Side-chain preferences of an antibody Fv against the PTB domain of docking protein 2

A surface that mixes charged and nonpolar side chains poses a problem of solvation: a binder must cover the nonpolar groups without leaving nearby charges stripped of water and unpaired. The site examined here, on the IRS-type PTB domain of human docking protein 2, was such a surface. All structures and binding effects below, however plausible, were computed rather than measured.

The target sequence was: PHKEFAVTMRPTEASERCHLRGSYTLRAGESALELWGGPEPGTQLYDWPYRFLRRFGRDKVTFSFEAGRRCVSGEGNFEFETRQGNEIFLALEEAISAQKNAAPAT

The starting Fv was: VH: QVQLVQSGAEVKKPGASVKVSCKAFGYGFTSPFLHWVRQAPGQGLEWVGWIHLVLDGTNYAQKFQGRVTMTRDTSISTAYMELSRLRSDDTAVYYCARILSDLLAFAIWGQGTMVTVSS VL: DIQMTQSPSSVSASVGDRVTIACRASESIDDDLNWYQQRPGKAPQLLIYAADFLHSGVPSRFSGSGSGTDFTLTINSLQPEDFATYYCQQYDWKSYTFGGGTKLEIK

Binder residues carry the prefix H: (heavy chain) or L: (light chain), and unprefixed residues belong to the target. Numbering is sequential along each chain. Each design was built on and compared with the parent sequence, meaning the best up to that point.

The first design combined H:G57P/H:L104I/L:W93P. Originally, H:Gly57 in CDR-H2 grazed His19, H:Leu104 in CDR-H3 lay against Phe52, and L:Trp93 in CDR-L3 covered Arg17, Arg69, Val72 and Gly74. The predicted outcome was a gain of affinity, and this became the parent sequence. H:Pro57 rested on His19, H:Ile104 brushed Arg51, and L:Pro93 met Arg70, Cys71 and Val72. The prolines may have steadied their loops, although no swap could be credited individually.

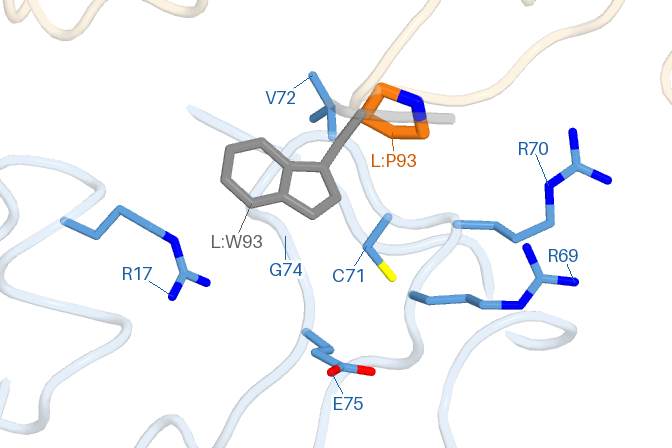
L:W93P near Arg17 and Arg69 to Val72, with the old side chain gray, the new one orange and target residues blue. Only one of the repeated predictions is pictured each time, with dashes for its possible hydrogen bonds; a bond that most other predictions lack is treated as absent in the text.

H:L55V/L:Y91W/L:P93I altered a CDR-H2 leucine lying on Leu20, Leu45 and Tyr46, a CDR-L3 tyrosine touching Phe52 and hydrogen-bonded to Arg70, and the new proline beside Cys71. The combination seemed to diminish predicted affinity. H:Val55 kept a backbone hydrogen bond to His19 but lost the leucine's packing, L:Trp91 retained only Phe52, and L:Ile93 preserved the proline's contacts. Reduced nonpolar coverage was one plausible cause.

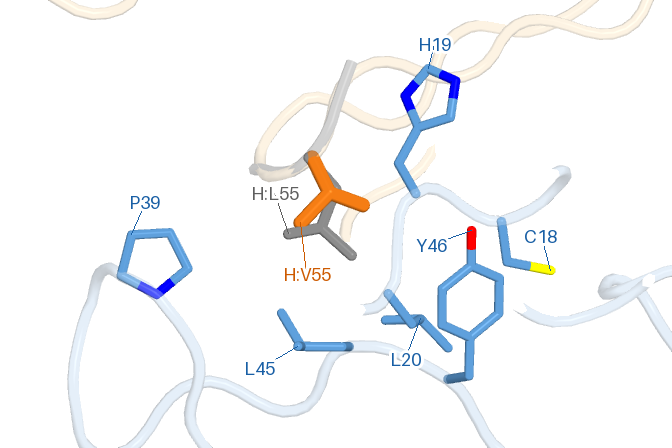
H:L55V with His19, Leu20, Leu45 and Tyr46.

L:D52T changed a CDR-L2 aspartate that had no lasting contact with the target. Its computed effect on binding was essentially null, and it was not kept. The threonine likewise found no partner, suggesting that this position lay outside the interface.

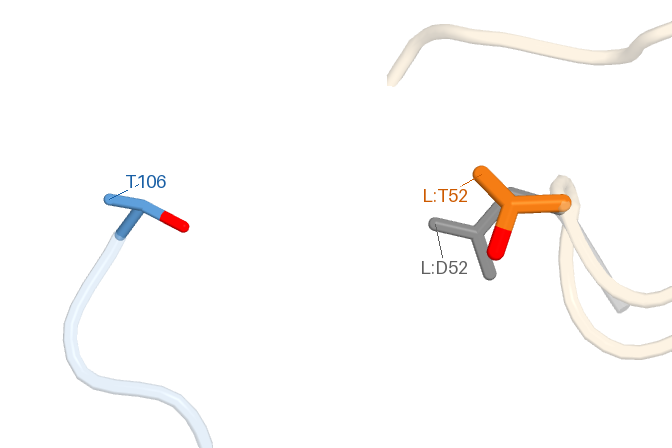
L:D52T shown with Thr106.

L:E27D shortened a CDR-L1 glutamate that formed a salt bridge with Arg69. Carrying it, the binder formed a weaker modelled interaction than the parent sequence did. The aspartate made no stable contact, and H:Leu55 lost its hold on His19 and Tyr46. With one methylene fewer, the carboxylate probably fell short of the arginine.

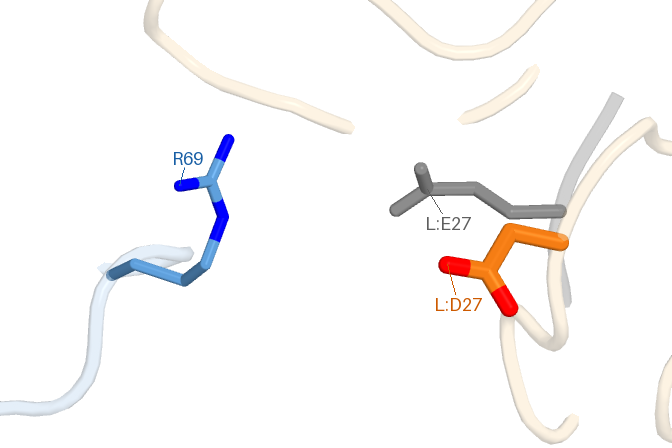
L:E27D shown with Arg69.

L:D52S/L:D92I/L:P93L replaced the idle CDR-L2 aspartate, a CDR-L3 aspartate grazing Arg69 and Arg70, and the proline on Arg70, Cys71 and Val72. The prediction was little change in affinity, so the parent sequence stood. In a shifted pose, L:Ile92 lay on Arg69, while L:Ser52 and L:Leu93 engaged nothing. New contacts of H:Phe29 with Gln44 and Asp47 may have offset the losses.

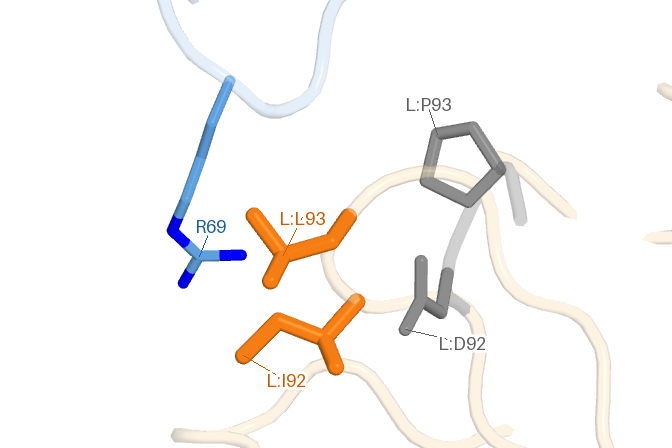
L:D92I/L:P93L with Arg69, the old binder superimposed on the new pose.

L:E27Q/L:D92E/L:P93I neutralized the glutamate paired with Arg69, lengthened the aspartate grazing that arginine, and again replaced the proline beside Cys71. Together they appeared to lower predicted affinity. L:Gln27 only brushed Arg69, L:Glu92 took over the salt bridge, and L:Ile93 spanned Cys71 to Gly74. The relocated ion pair perhaps failed to compensate for CDR-H2 contacts lost at His19 and Pro39.

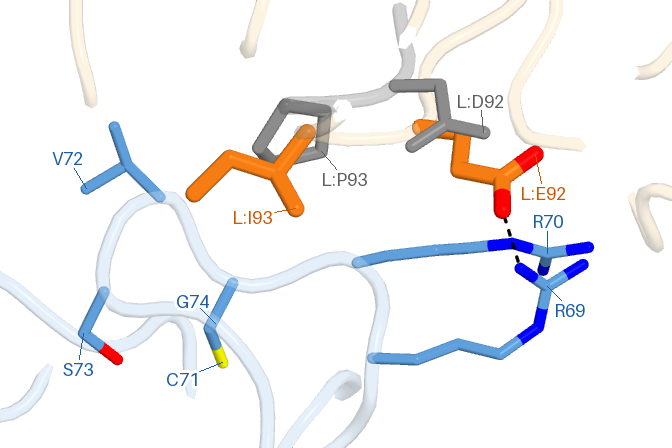
L:D92E/L:P93I with the target segment from Arg69 to Gly74.

H:F33Q/H:W50I/L:D52N exchanged a CDR-H1 phenylalanine on Tyr46 and Val72, a CDR-H2 tryptophan on Val72, and the noncontacting aspartate. The computed effect on binding was strongly unfavorable. The pose moved, and although H:Gln33 hydrogen-bonded to the Leu45 backbone, neither H:Ile50 nor L:Asn52 held the target. Removing both rings from Val72 may have been costly, as may the accompanying loss of the L:Glu27 salt bridge.

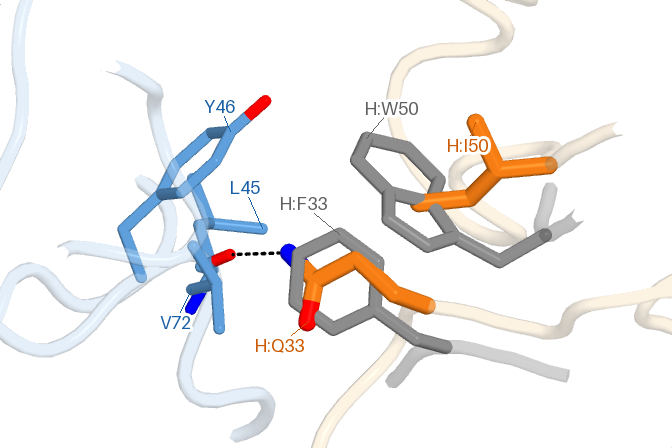
H:F33Q/H:W50I with Leu45, Tyr46 and Val72.

H:F33H/H:D56G changed the same phenylalanine on Tyr46 and Val72, along with a CDR-H2 aspartate that skimmed His19. With these swaps, the modelled interaction was stronger than that of the parent sequence, and both were carried forward. H:His33 touched Tyr46 and Val72 only lightly, and H:Gly56 had no partner. The binder settled differently, with H:Pro32 against Tyr46 and Val72 and H:Ser101 hydrogen-bonded to Asp47. The benefit probably arose from this repositioning more than from the new residues' own contacts.

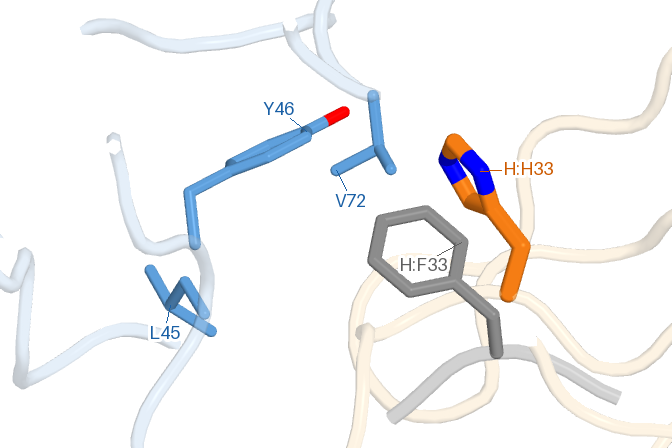
H:F33H with Leu45, Tyr46 and Val72.

In H:F29R/H:H52W/H:L55F, the outgoing CDR-H1 phenylalanine lay on Gln44 and Asp47, and the leucine on Pro39 and Leu45. The CDR-H2 histidine contacted Leu45 and Tyr46 and hydrogen-bonded to the Leu45 backbone. The predicted outcome was a large loss of affinity. The binder could not be placed reliably, so no contacts explained the result, though crowding by larger rings near Leu45 was conceivable.

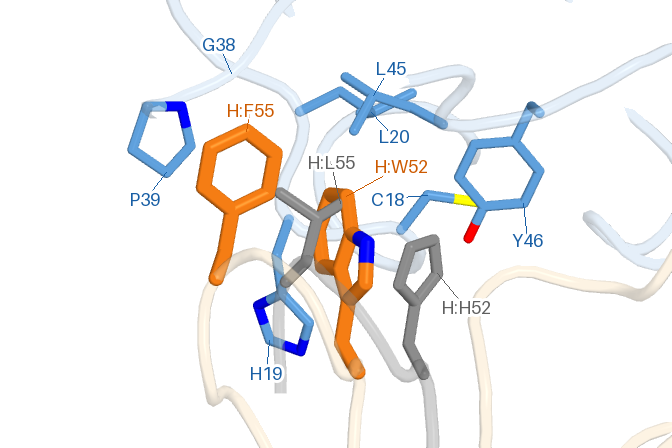
H:H52W/H:L55F with His19, Leu20, Pro39, Leu45 and Tyr46.

H:V54Y/L:P93Q replaced a CDR-H2 valine on Thr43 and Leu45 and the proline, which by then only grazed Arg69 and Cys71. The pair seemed to reduce computed affinity. H:Tyr54 kept the same partners, L:Gln93 met Cys71 and Val72, and H:Pro32 lost Val72. These modest changes offered no clear explanation.

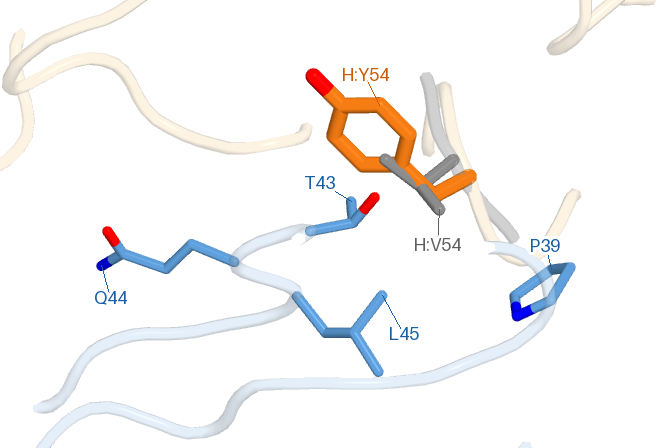
H:V54Y with Pro39, Thr43, Gln44 and Leu45.

H:F29S, made alone, exchanged the ring lying on Gln44 and Asp47 for a small polar group. Its predicted effect on binding was highly unfavorable. The serine scarcely reached Asp47, while H:Pro32 left Val72 and H:Ile104 left Arg70. The phenylalanine thus appeared both to bury surface and to help seat other parts of the binder.

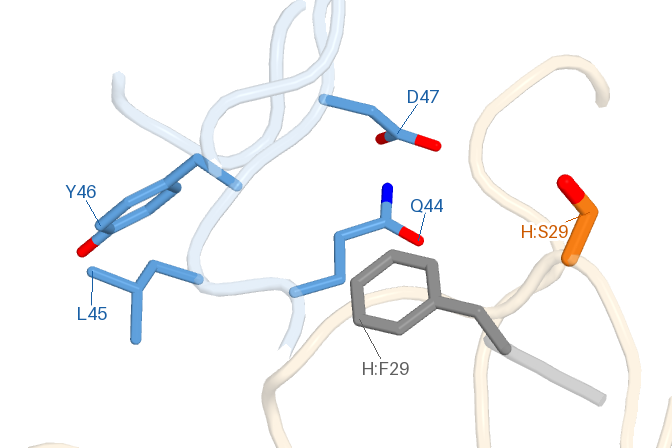
H:F29S with the target segment from Gln44 to Asp47.

H:I104R/L:F53H/L:Y91W altered an isoleucine on Phe52 and Arg70, a noncontacting CDR-L2 phenylalanine, and the tyrosine that lay along Arg70 and bonded to its backbone. The resulting modelled interaction was probably weaker than that of the parent sequence. In a changed pose, H:Arg104 touched Phe52 and bonded to the Arg70 backbone but sat near Arg51, and neither new light-chain residue engaged the target. Charge repulsion and loss of the tyrosine's contacts could both have contributed.

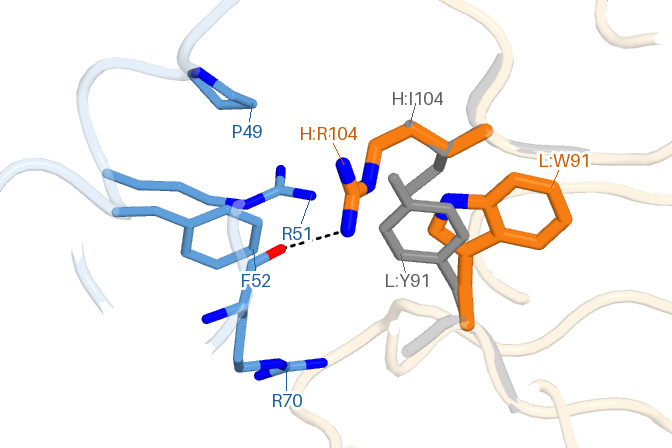
H:I104R/L:Y91W with Pro49, Arg51, Phe52 and Arg70, the old binder overlaid on the new pose.

H:V54T/H:S101K/H:I104E replaced the valine on Thr43 and Leu45, a CDR-H3 serine bonded to Asp47 and touching Val72, and the isoleucine on Phe52 and Arg70. A large loss of affinity was predicted. The binder shifted, leaving H:Thr54 on Leu45 alone, H:Lys101 loosely near Glu34, Trp36 and Gln44, and H:Glu104 close to Asp47. Either charge at H:104 had now met a like charge, suggesting that a neutral side chain suited it better.

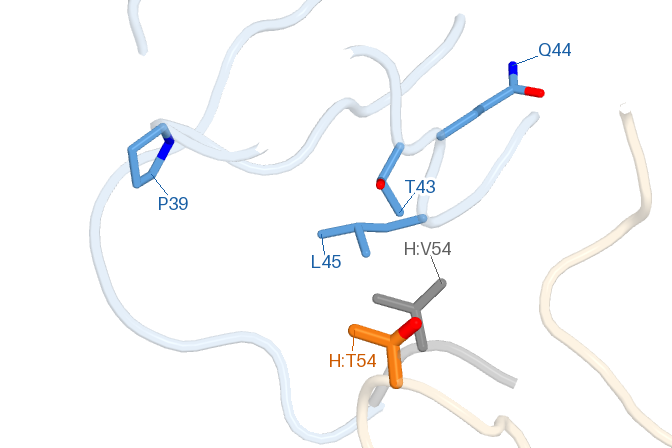
H:V54T with Pro39, Thr43, Gln44 and Leu45.

H:G56D returned aspartate to a position where glycine made no steady contact. It seemed to enhance predicted affinity slightly, and the design became the parent sequence. The aspartate merely brushed His19, too little to explain the change. The result did imply that the earlier gain from H:F33H/H:D56G belonged to the histidine.

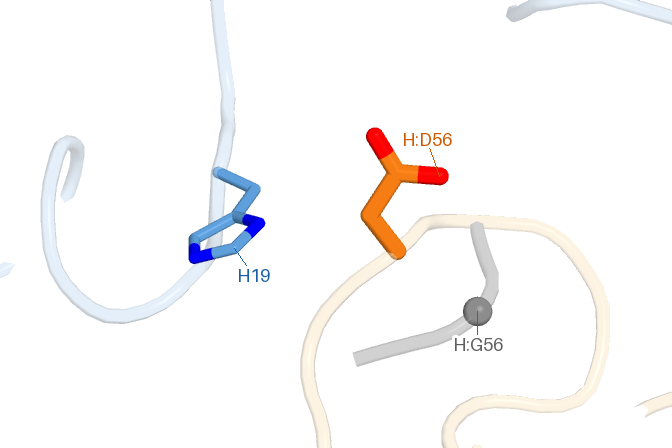
H:G56D shown with His19.

L:D30W put tryptophan in place of a CDR-L1 aspartate paired with Arg69. The computed effect on binding was unfavorable. The indole lay against the same arginine, but this packing apparently did not make up for the salt bridge.

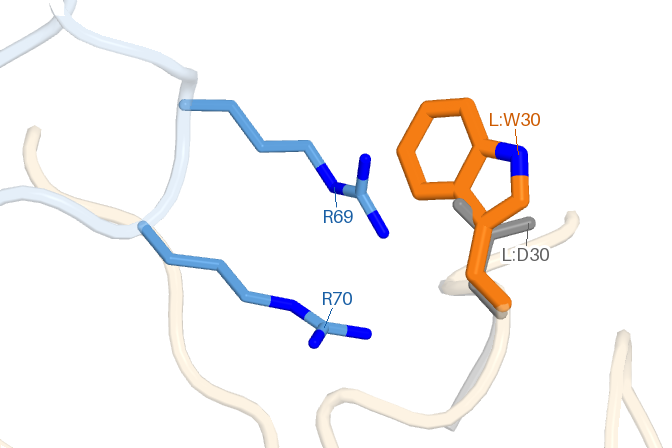
L:D30W with Arg69 and Arg70.

H:H52V/H:D102W changed the histidine on Leu45 and Tyr46 and a CDR-H3 aspartate with a backbone hydrogen bond to Arg51. Carrying both, the binder was expected to interact far more weakly than the parent sequence. No dependable pose emerged. Valine cannot supply a side-chain hydrogen bond as histidine can, but its effect could not be separated from that of the bulky tryptophan.

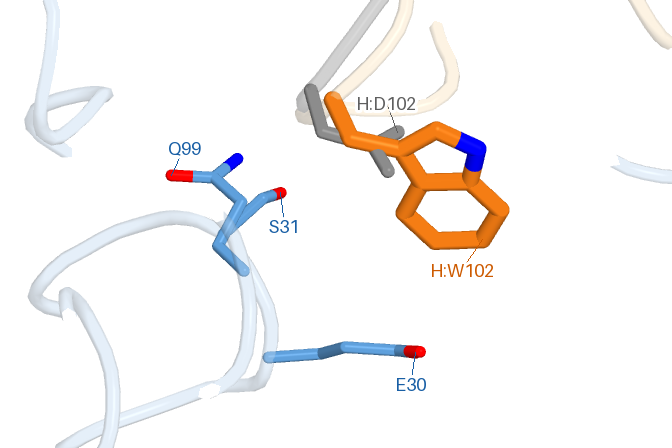
H:D102W with Glu30, Ser31 and Gln99, the old binder superimposed on the new pose.

H:I104L/L:D30I/L:P93K exchanged the isoleucine on Phe52 and Arg70, the aspartate paired with Arg69, and the proline, now resting on Gly74. The predicted outcome was a loss of affinity. H:Leu104 kept only Arg70, L:Ile30 touched Arg69 without an ion pair, and L:Lys93 grazed Gly74 and Glu75. L:Tyr91 also released Arg70, and new salt bridges from H:Asp102 and L:Asp31 apparently did not compensate.

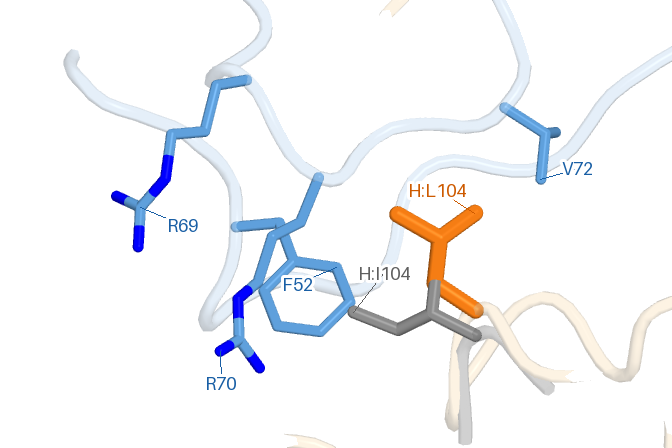
H:I104L with Phe52, Arg69, Arg70 and Val72.

H:L55V, this time alone, shortened the leucine resting on Leu45. It appeared to diminish predicted affinity sharply. The pose was too uncertain to interpret, but the packing lost in the earlier H:Val55 design suggested that a shorter, beta-branched side chain could not reach this nonpolar patch.

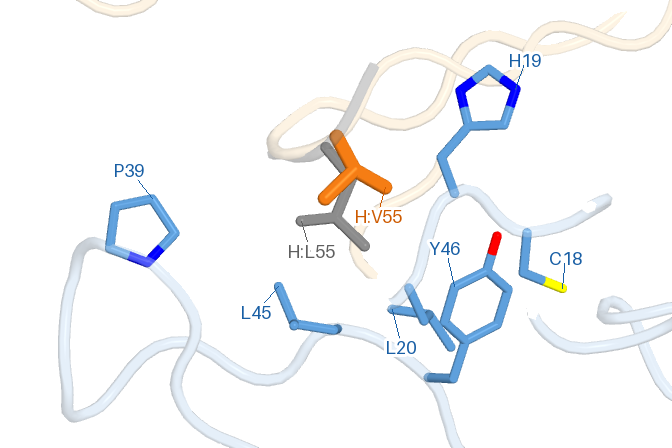
H:L55V with Leu20, Pro39, Leu45 and Tyr46.

H:F29S/H:P57L/H:I104L replaced the phenylalanine spanning Gln44 to Asp47, the proline on His19, and the isoleucine on Phe52 and Arg70. The modelled effect on binding was strongly unfavorable. In a displaced pose, H:Ser29 had no partner, H:Leu57 met Cys18 and His19, and H:Leu104 met Pro49 and Phe52. Given its effect alone, H:F29S was the likeliest cause.

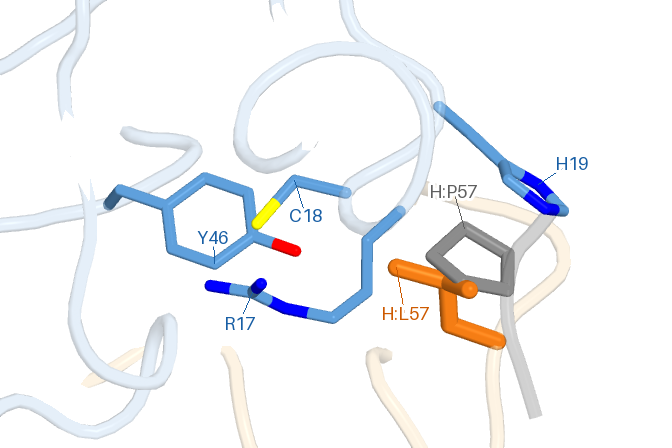
H:P57L with Arg17, Cys18, His19 and Tyr46.

The best design overall was the one produced by H:G56D. It differed from the starting Fv by H:F33H/H:G57P/H:L104I/L:W93P and was predicted to bind far better, through a confidently modelled interface.

Its sequence was: VH: QVQLVQSGAEVKKPGASVKVSCKAFGYGFTSPHLHWVRQAPGQGLEWVGWIHLVLDPTNYAQKFQGRVTMTRDTSISTAYMELSRLRSDDTAVYYCARILSDLIAFAIWGQGTMVTVSS VL: DIQMTQSPSSVSASVGDRVTIACRASESIDDDLNWYQQRPGKAPQLLIYAADFLHSGVPSRFSGSGSGTDFTLTINSLQPEDFATYYCQQYDPKSYTFGGGTKLEIK

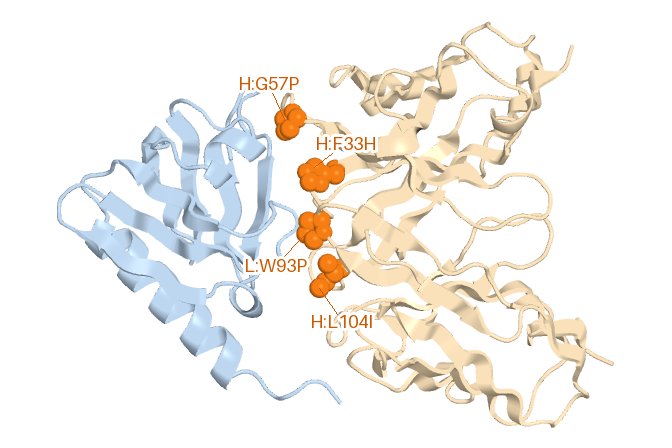
The whole final complex, with the target pale blue, the binder pale orange and side chains that differ from the start as orange spheres.

Taken together, the predictions favored close heavy-chain packing around the target's Leu45 to Asp47 strand. This involved an aromatic ring at H:29, a hydrogen-bonding histidine at H:52, valine at H:54 and the reach of leucine at H:55. Histidine at H:33 was preferred to phenylalanine, apparently because it allowed H:Pro32 to cover Tyr46 and Val72 and H:Ser101 to bond with Asp47. Around Arg69 and Arg70, the favored arrangement used carboxylates at L:30, L:31 and L:32, tyrosine at L:91, and a nonpolar isoleucine at H:104 that also met Phe52. Prolines at H:57 and L:93 belonged to this arrangement but were never tested singly.

The predictions argued most directly against shrinking H:Phe29 or H:Leu55, and against shortening or removing an acid paired with Arg69. Less certainly, because the swaps came in groups, they disfavored a charge at H:104, tryptophan at L:91 and replacement of H:His52.